Our starting design was a 126-residue nanobody that had no convincing way of sitting on its target, an AlpA family transcriptional regulator from Burkholderiaceae.

The target: MKQKQKQTENGNASNVGASPIDPVLRRQAVRELLGVANSTLHAWIKSGRFPAPLELGPRVRGWRRSVVENYLANCAKASTTDQ

The starting nanobody: QVQLVESGGGLVQAGGSLRLSCAASGRTSSLEGMGWFRQAQGKEREFVATILLRVSVAYYTNSVKGRFTISRDDATNTVYLQMNSLKPEDTAIYYCAAMRKFNVDRRREAERYDYWGQGTQVTVSS

The predicted pose of the binder on its target:
Amino acid sequence: MKQKQKQTENGNASNVGASPIDPVLRRQAVRELLGVANSTLHAWIKSGRFPAPLELGPRVRGWRRSVVENYLANCAKASTTDQ
Amino acid sequence: QVQLVESGGGLVQAGGSLRLSCAASGRTSSLEGMGWFRQAQGKEREFVATILLRVSVAYYTNSVKGRFTISRDDATNTVYLQMNSLKPEDTAIYYCAAMRKFNVDRRREAERYDYWGQGTQVTVSS
Repeated sequence: MKQKQKQTENGNASNVGASPIDPVLRRQAVRELLGVANSTLHAWIKSGRFPAPLELGPRVRGWRRSVVENYLANCAKASTTDQ
Repeated sequence: QVQLVESGGGLVQAGGSLRLSCAASGRTSSLEGMGWFRQAQGKEREFVATILLRVSVAYYTNSVKGRFTISRDDATNTVYLQMNSLKPEDTAIYYCAAMRKFNVDRRREAERYDYWGQGTQVTVSS
């Protein structure tokens, strides 16, 4: 079965422009990207302001890059209004 | 300190593709993000896409997801916007923008950017 295209052999039918790899970003990388202290990130996760990390296996906790990207896209939409 | 020059705009038929380029020069090593905005006639400038340079995270406005891809070439300090499946609604002046420091606490996306290019026209005819 096609795992890349799920629908066509051309290789870019529905996933054009997206990274073919969706790595797990660890806490430190996400904290540095957001520009916040570790305690701030923790508070945002507890309050629901930022998504909770996933446990994808032993010693594999973090966020998929696509989850972080979607969060930032939503922030960009919200910022088109003044608050 | 940083100059941004866009290229690659032009006229294209609906369904077509264009690739925009933005070459950054000057004190570019301190930049944390680069992106694209667009402004159609009579409308506000709107966010299109951004790539964060430290971790290569990219994000897009909903109307272009799956059609546009932002990427960078570290060797040349150039950011690209590959625009596929273009629609007449994509017609606008496209601006490259760059930010020194990414800060999610900014209220407006455009306020994150310290440097702006002069813009390049993209026209999509039906």

Every structure and outcome here was a model's prediction, untested by experiment. Residues are numbered sequentially along each chain, not by an antibody scheme, and the CDRs are the nanobody's binding loops.

Trial 1 introduced V104I and E111D in CDR3, where neither original residue had assignable contacts. The prediction was that they might render the binder more potent, and this became the baseline, the design to beat. Ile104 lay against target Trp44 and Cys75, while Asp111 made no lasting contact. Isoleucine's extra carbon may have suited that hydrophobic patch, but neither mutation could be credited alone.

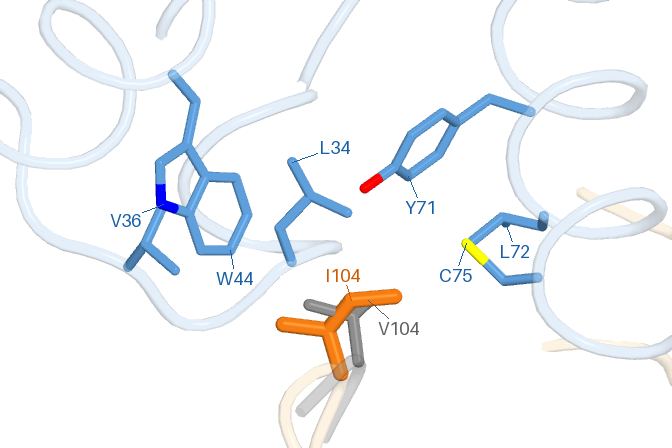
V104I near Trp44 and Cys75, with the old side chain gray, the new one orange and target residues blue. Only one of the repeated predictions is pictured each time, with dashes for its possible hydrogen bonds; the discussion ignores those that don't recur across predictions.

Trial 2 made R54M and Y59L in CDR2. Arg54 had hydrogen-bonded to the backbone of target Glu32, and Tyr59 had rested on a target helix at Leu72, Ala73 and Ala76. So here was the deal with this variant: it was predicted to bind far worse. No reliable placement emerged, perhaps because methionine could not donate that hydrogen bond and leucine lacked tyrosine's broad face.

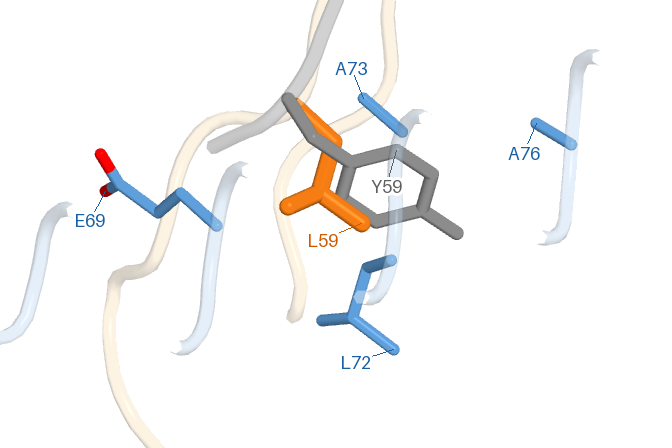
Y59L laid onto the earlier pose, near target Leu72, Ala73 and Ala76.

Trial 3 changed those same contacts with R54L and Y59F. As a result, computed affinity fell sharply, and the binder's position became uncertain. Keeping a ring at 59 was not enough; the missing arginine, the missing hydroxyl or both could have mattered.

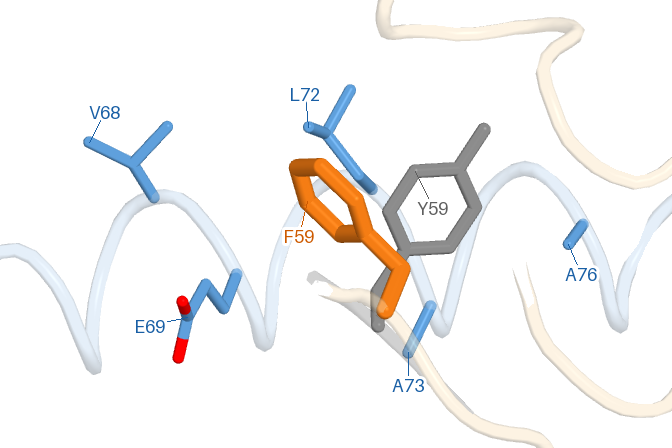
Y59F laid onto the earlier pose, near target Glu69, Leu72 and Ala73.

Trial 4 combined Y59G, F102W and R108D. Tyr59 had covered the helix, while in CDR3 Phe102 had pressed on target Leu34 and Leu72 and Arg108 had grazed target Ser79. Following these mutations, the binder was expected to hold far less tightly. It found no settled position. Removing one ring, enlarging another and reversing a charge were all plausible causes.

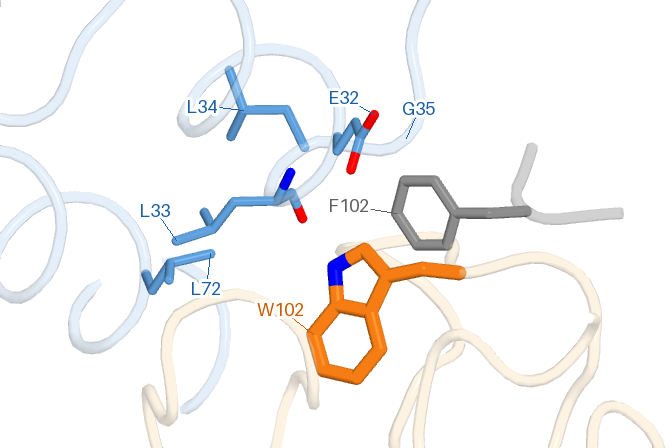
F102W near target Leu33, Leu34 and Leu72.

Trial 5 made S56D and E109R. Ser56, in CDR2, had brushed target Arg65 and Glu69, and Glu109, in CDR3, had leaned on target Ala76. The pair was predicted to be highly detrimental to binding. No dependable contacts remained to explain it, though both mutations altered charge at the interface.

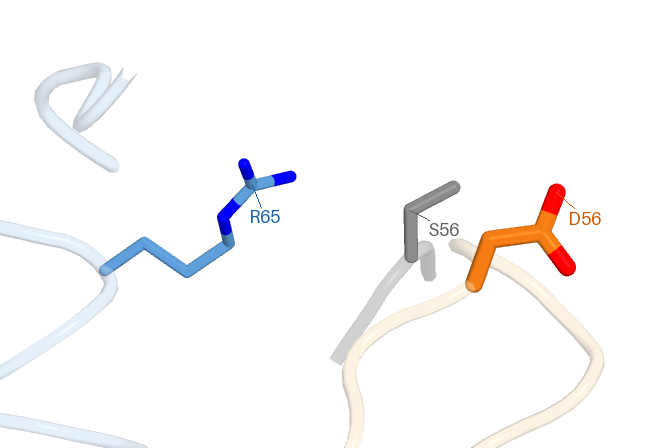
S56D laid onto the earlier pose, near target Arg65.

Trial 6 paired R54H with I104L, changing the residues that met target Glu32 and the Trp44 patch. The model suggested these might leave the binder less potent. Its placement was unclear. Histidine may have lacked arginine's reach, or leucine's different branching may have fitted the patch poorly.

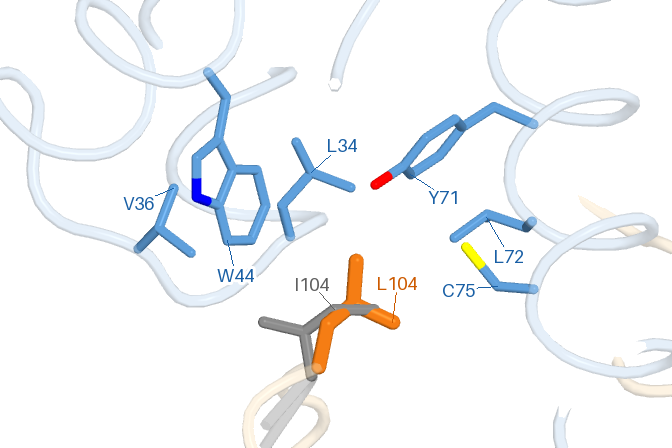
I104L near target Trp44, Tyr71 and Cys75.

Trial 7 made Y59L and R108K, replacing the ring on the target helix and the arginine skimming target Ser79. Here was the story with this one: modelled binding was far worse. It had no trustworthy pose. Since lysine kept the positive charge, the lost tyrosine seemed the likelier cause.

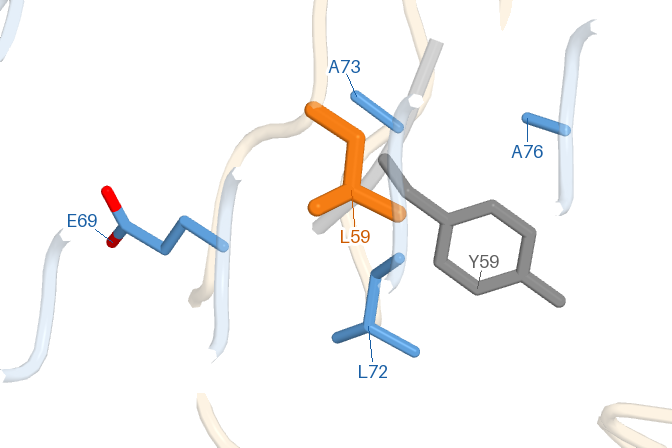
Y59L near target Glu69, Leu72, Ala73 and Ala76.

Trial 8 combined R108K and E109R, at neighbours that had met target Ser79 and Ala76 respectively. As a result, predicted affinity dropped steeply, leaving no clear binding arrangement. The charge reversal at 109, shared with trial 5, was a suspect, though it had not been tested alone.

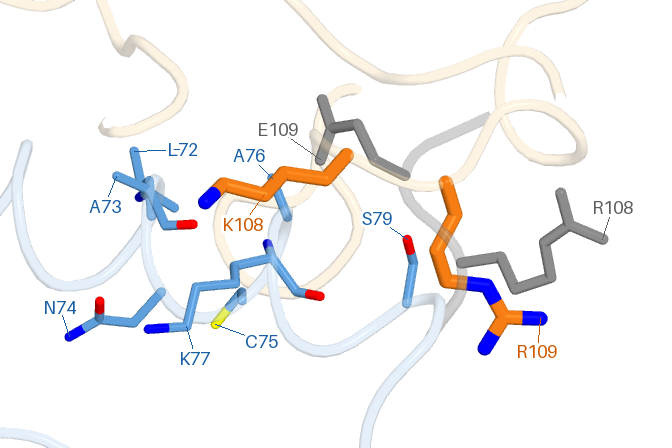
R108K and E109R laid onto the earlier pose, near target Ala76, Lys77 and Ser79.

Trial 9 made Y59R and E109F, changing two residues that both touched target Ala76. Following this, the binder was computed to grip far less tightly, and it could not be placed with confidence. Arginine may have suited the nonpolar helix face poorly, or phenylalanine may have crowded it.

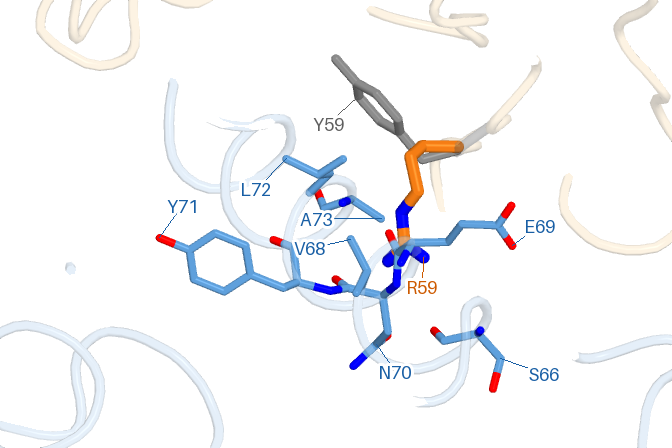
Y59R laid onto the earlier pose, near target Glu69, Leu72 and Ala73.

Trial 10 made F102Y, adding a hydroxyl to the ring that lay on target Leu34 and Leu72. The model rated it likely beneficial for binding, and it became the baseline. Tyr102 kept both leucines, and binder Ile104 gained contact with target Tyr71. This gain belonged to a single mutation, perhaps through a small resettling of CDR3, since no new hydrogen bond to the target was evident for the hydroxyl.

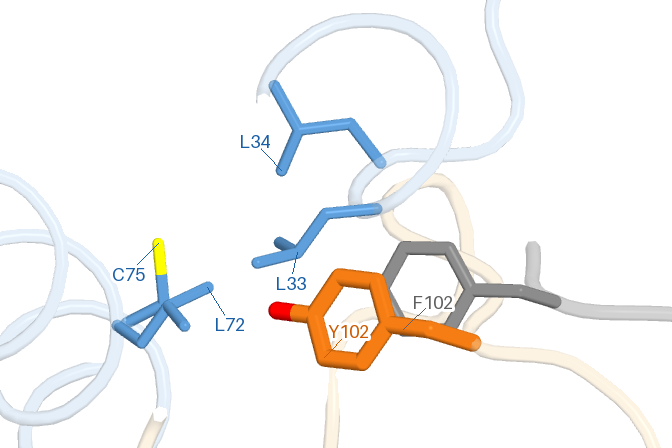
F102Y near target Leu34 and Leu72.

Trial 11 made R54H and R108S. Arg54 had still bonded to the backbone of target Glu32, and Arg108 by now rested on target Ser79. The prediction was that these might render the binder far less potent. No clear pose survived, possibly because both replacements were shorter and gave up positive charge.

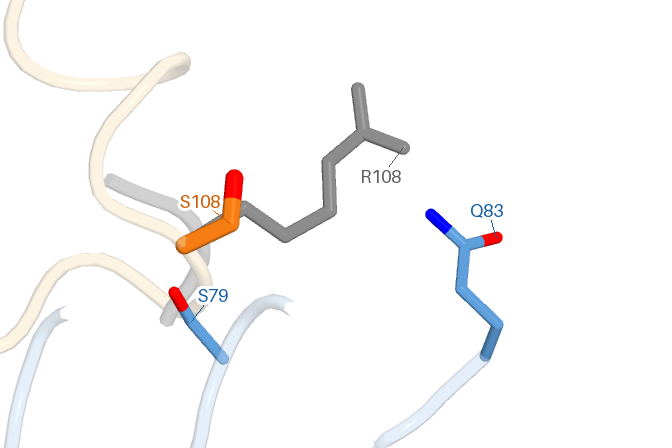
R108S laid onto the earlier pose, near target Ser79 and Gln83.

Trial 12 combined A58G, I104L and E109V. The backbone of Ala58, in CDR2, had hydrogen-bonded to target Glu69, and Ile104 had touched target Trp44 and Tyr71. Glu109 had met target Ala76 and bonded through its backbone to target Ser79. So here was the deal: this variant was predicted to bind far worse. Its contacts could not be assigned. Glycine may have loosened CDR2, although either CDR3 mutation could also have been responsible.

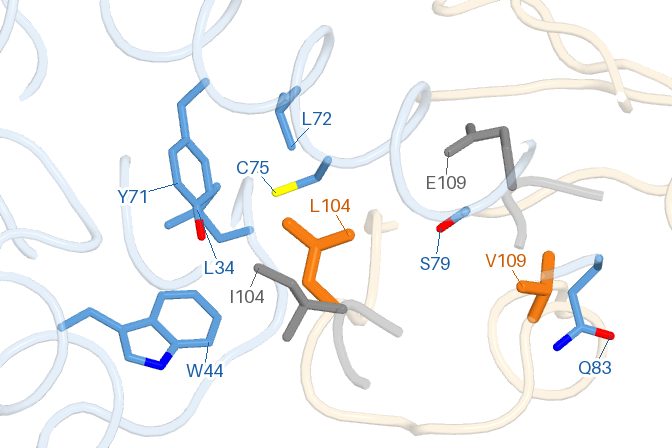
I104L and E109V near target Trp44, Tyr71 and Ser79.

Trial 13 made L53R and S56G in CDR2. Leu53 had made no consistent contact, and Ser56 had only brushed target Arg65 and Glu69. As a result of the pair, computed affinity increased, and both entered the baseline. Contacts at those positions stayed the same, but binder Val55 left target Leu33 and formed a backbone hydrogen bond to target Arg65. Glycine's flexibility might have allowed that adjustment, though Arg53 could have contributed.

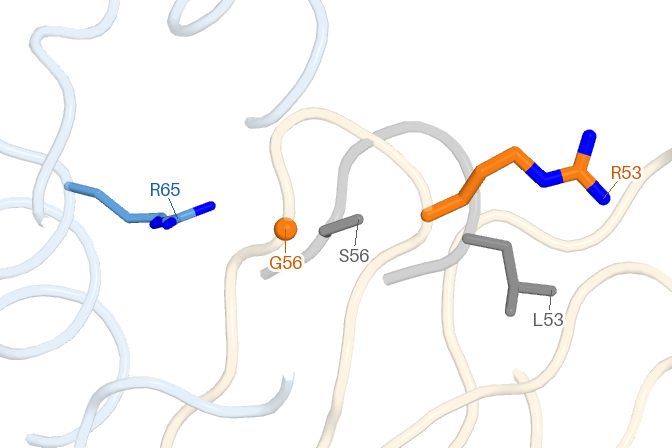
S56G and L53R, shown with target Arg65.

Trial 14 made V57I, A58L and Y59F. Val57 had touched target Leu33, Arg65 and Glu69, Ala58 had bonded to that glutamate, and Tyr59 had covered target Leu72 and Ala73. Following these mutations, the binder was expected to bind far less tightly. Yet those contacts persisted, and binder Ile57, Leu58 and Arg54 reached target Val68, Gly17 and Leu33 respectively. The contacts did not explain the loss.

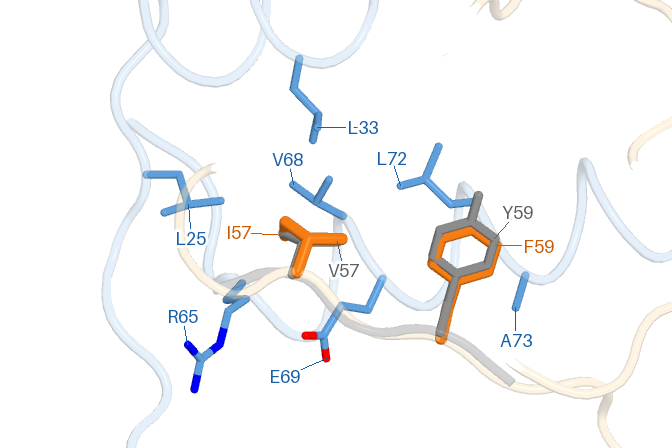
V57I and Y59F near target Leu33, Val68, Leu72 and Ala73.

Trial 15 paired G56F with Y102Q. Gly56 had skimmed target Arg65 and Glu69, and Tyr102 had spanned target Leu34 and Leu72. The pair was computed as likely detrimental to binding. The binder shifted: Gln102 met target Leu33 and Leu34 but not Leu72, while Phe56 still made only glancing contact. Binder Ile104 settled against target Leu34 with a hydrogen bond between their backbones, and binder Asp105 reached target Trp44. These additions may not have made up for losing a ring between two leucines, or glycine's freedom.

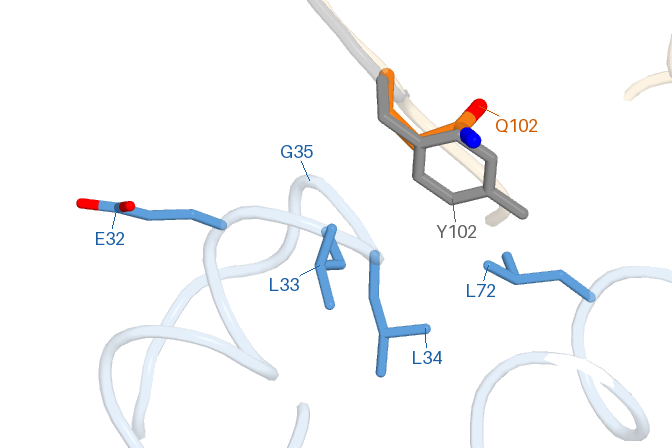
Y102Q near target Leu33, Leu34 and Leu72, with the old binder laid onto the new pose.

Trial 16 combined L52I, V55M and I104V. Leu52 had touched target Leu33, Val55 target Leu25 and Arg65, and Ile104 target Trp44 and Tyr71. The model suggested these might render the binder more potent, and they were kept. Ile52 stayed on target Leu33, and Met55 retained the backbone bond while spreading across target Leu25, Ala29 and Leu33. Val104 held target Trp44 without Tyr71, and binder Val57 lost target Glu69. Methionine's long, flexible, nonpolar chain may have outweighed those losses, though its effect was not isolated.

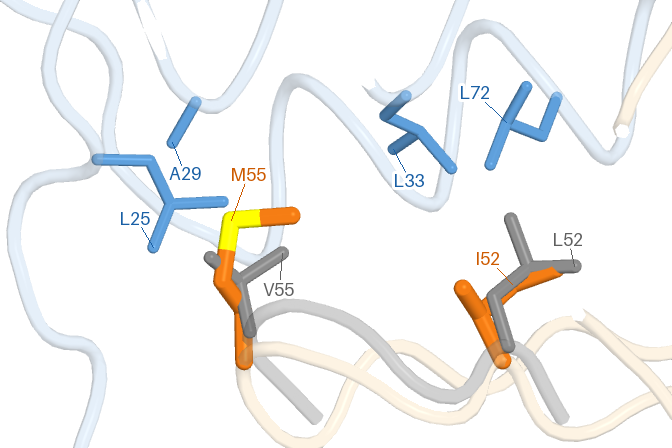
V55M and L52I near target Leu25, Ala29 and Leu33.

That was the best design overall, predicted to bind far better than the start, with moderate confidence in its interface. It carried L52I, L53R, V55M, S56G, F102Y and E111D, while position 104 had returned to valine.

Its sequence: QVQLVESGGGLVQAGGSLRLSCAASGRTSSLEGMGWFRQAQGKEREFVATIIRRMGVAYYTNSVKGRFTISRDDATNTVYLQMNSLKPEDTAIYYCAAMRKYNVDRRREADRYDYWGQGTQVTVSS

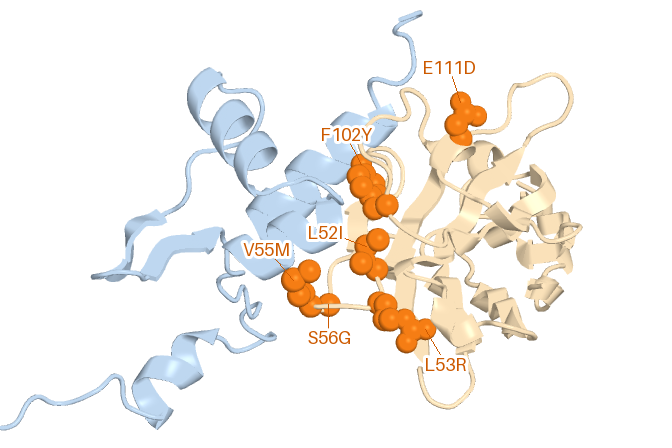
The whole final complex, with the target pale blue, the binder pale orange and side chains that differ from the start as orange spheres.

So what did this target want? The predictions favored nonpolar coverage from both loops. In CDR2, that meant an aliphatic residue at 52 on target Leu33, methionine at 55 across target Leu25, Ala29 and Leu33, and tyrosine at 59 on target Leu72 and Ala73. In CDR3, it meant tyrosine at 102 between target Leu34 and Leu72, and valine or isoleucine at 104 on target Trp44.

They also favored polar links around that core: binder Arg54, which ended in a salt bridge with target Glu32, and backbone bonds from binder positions 55 and 58 to target Arg65 and Glu69, with glycine at 56 between them. Binder Val57 on target Arg65, Arg108 on target Ser79, and Glu109 and framework Phe47 on target Ala76 completed the interface.

The predictions argued against replacing binder Arg54, Tyr59, Arg108 or Glu109, and against leucine at 104. Every variant that did so fared worse, although each carried other mutations too. Nor did they reward extra contact for its own sake, since a design could touch more of the target and still be predicted to bind far less well.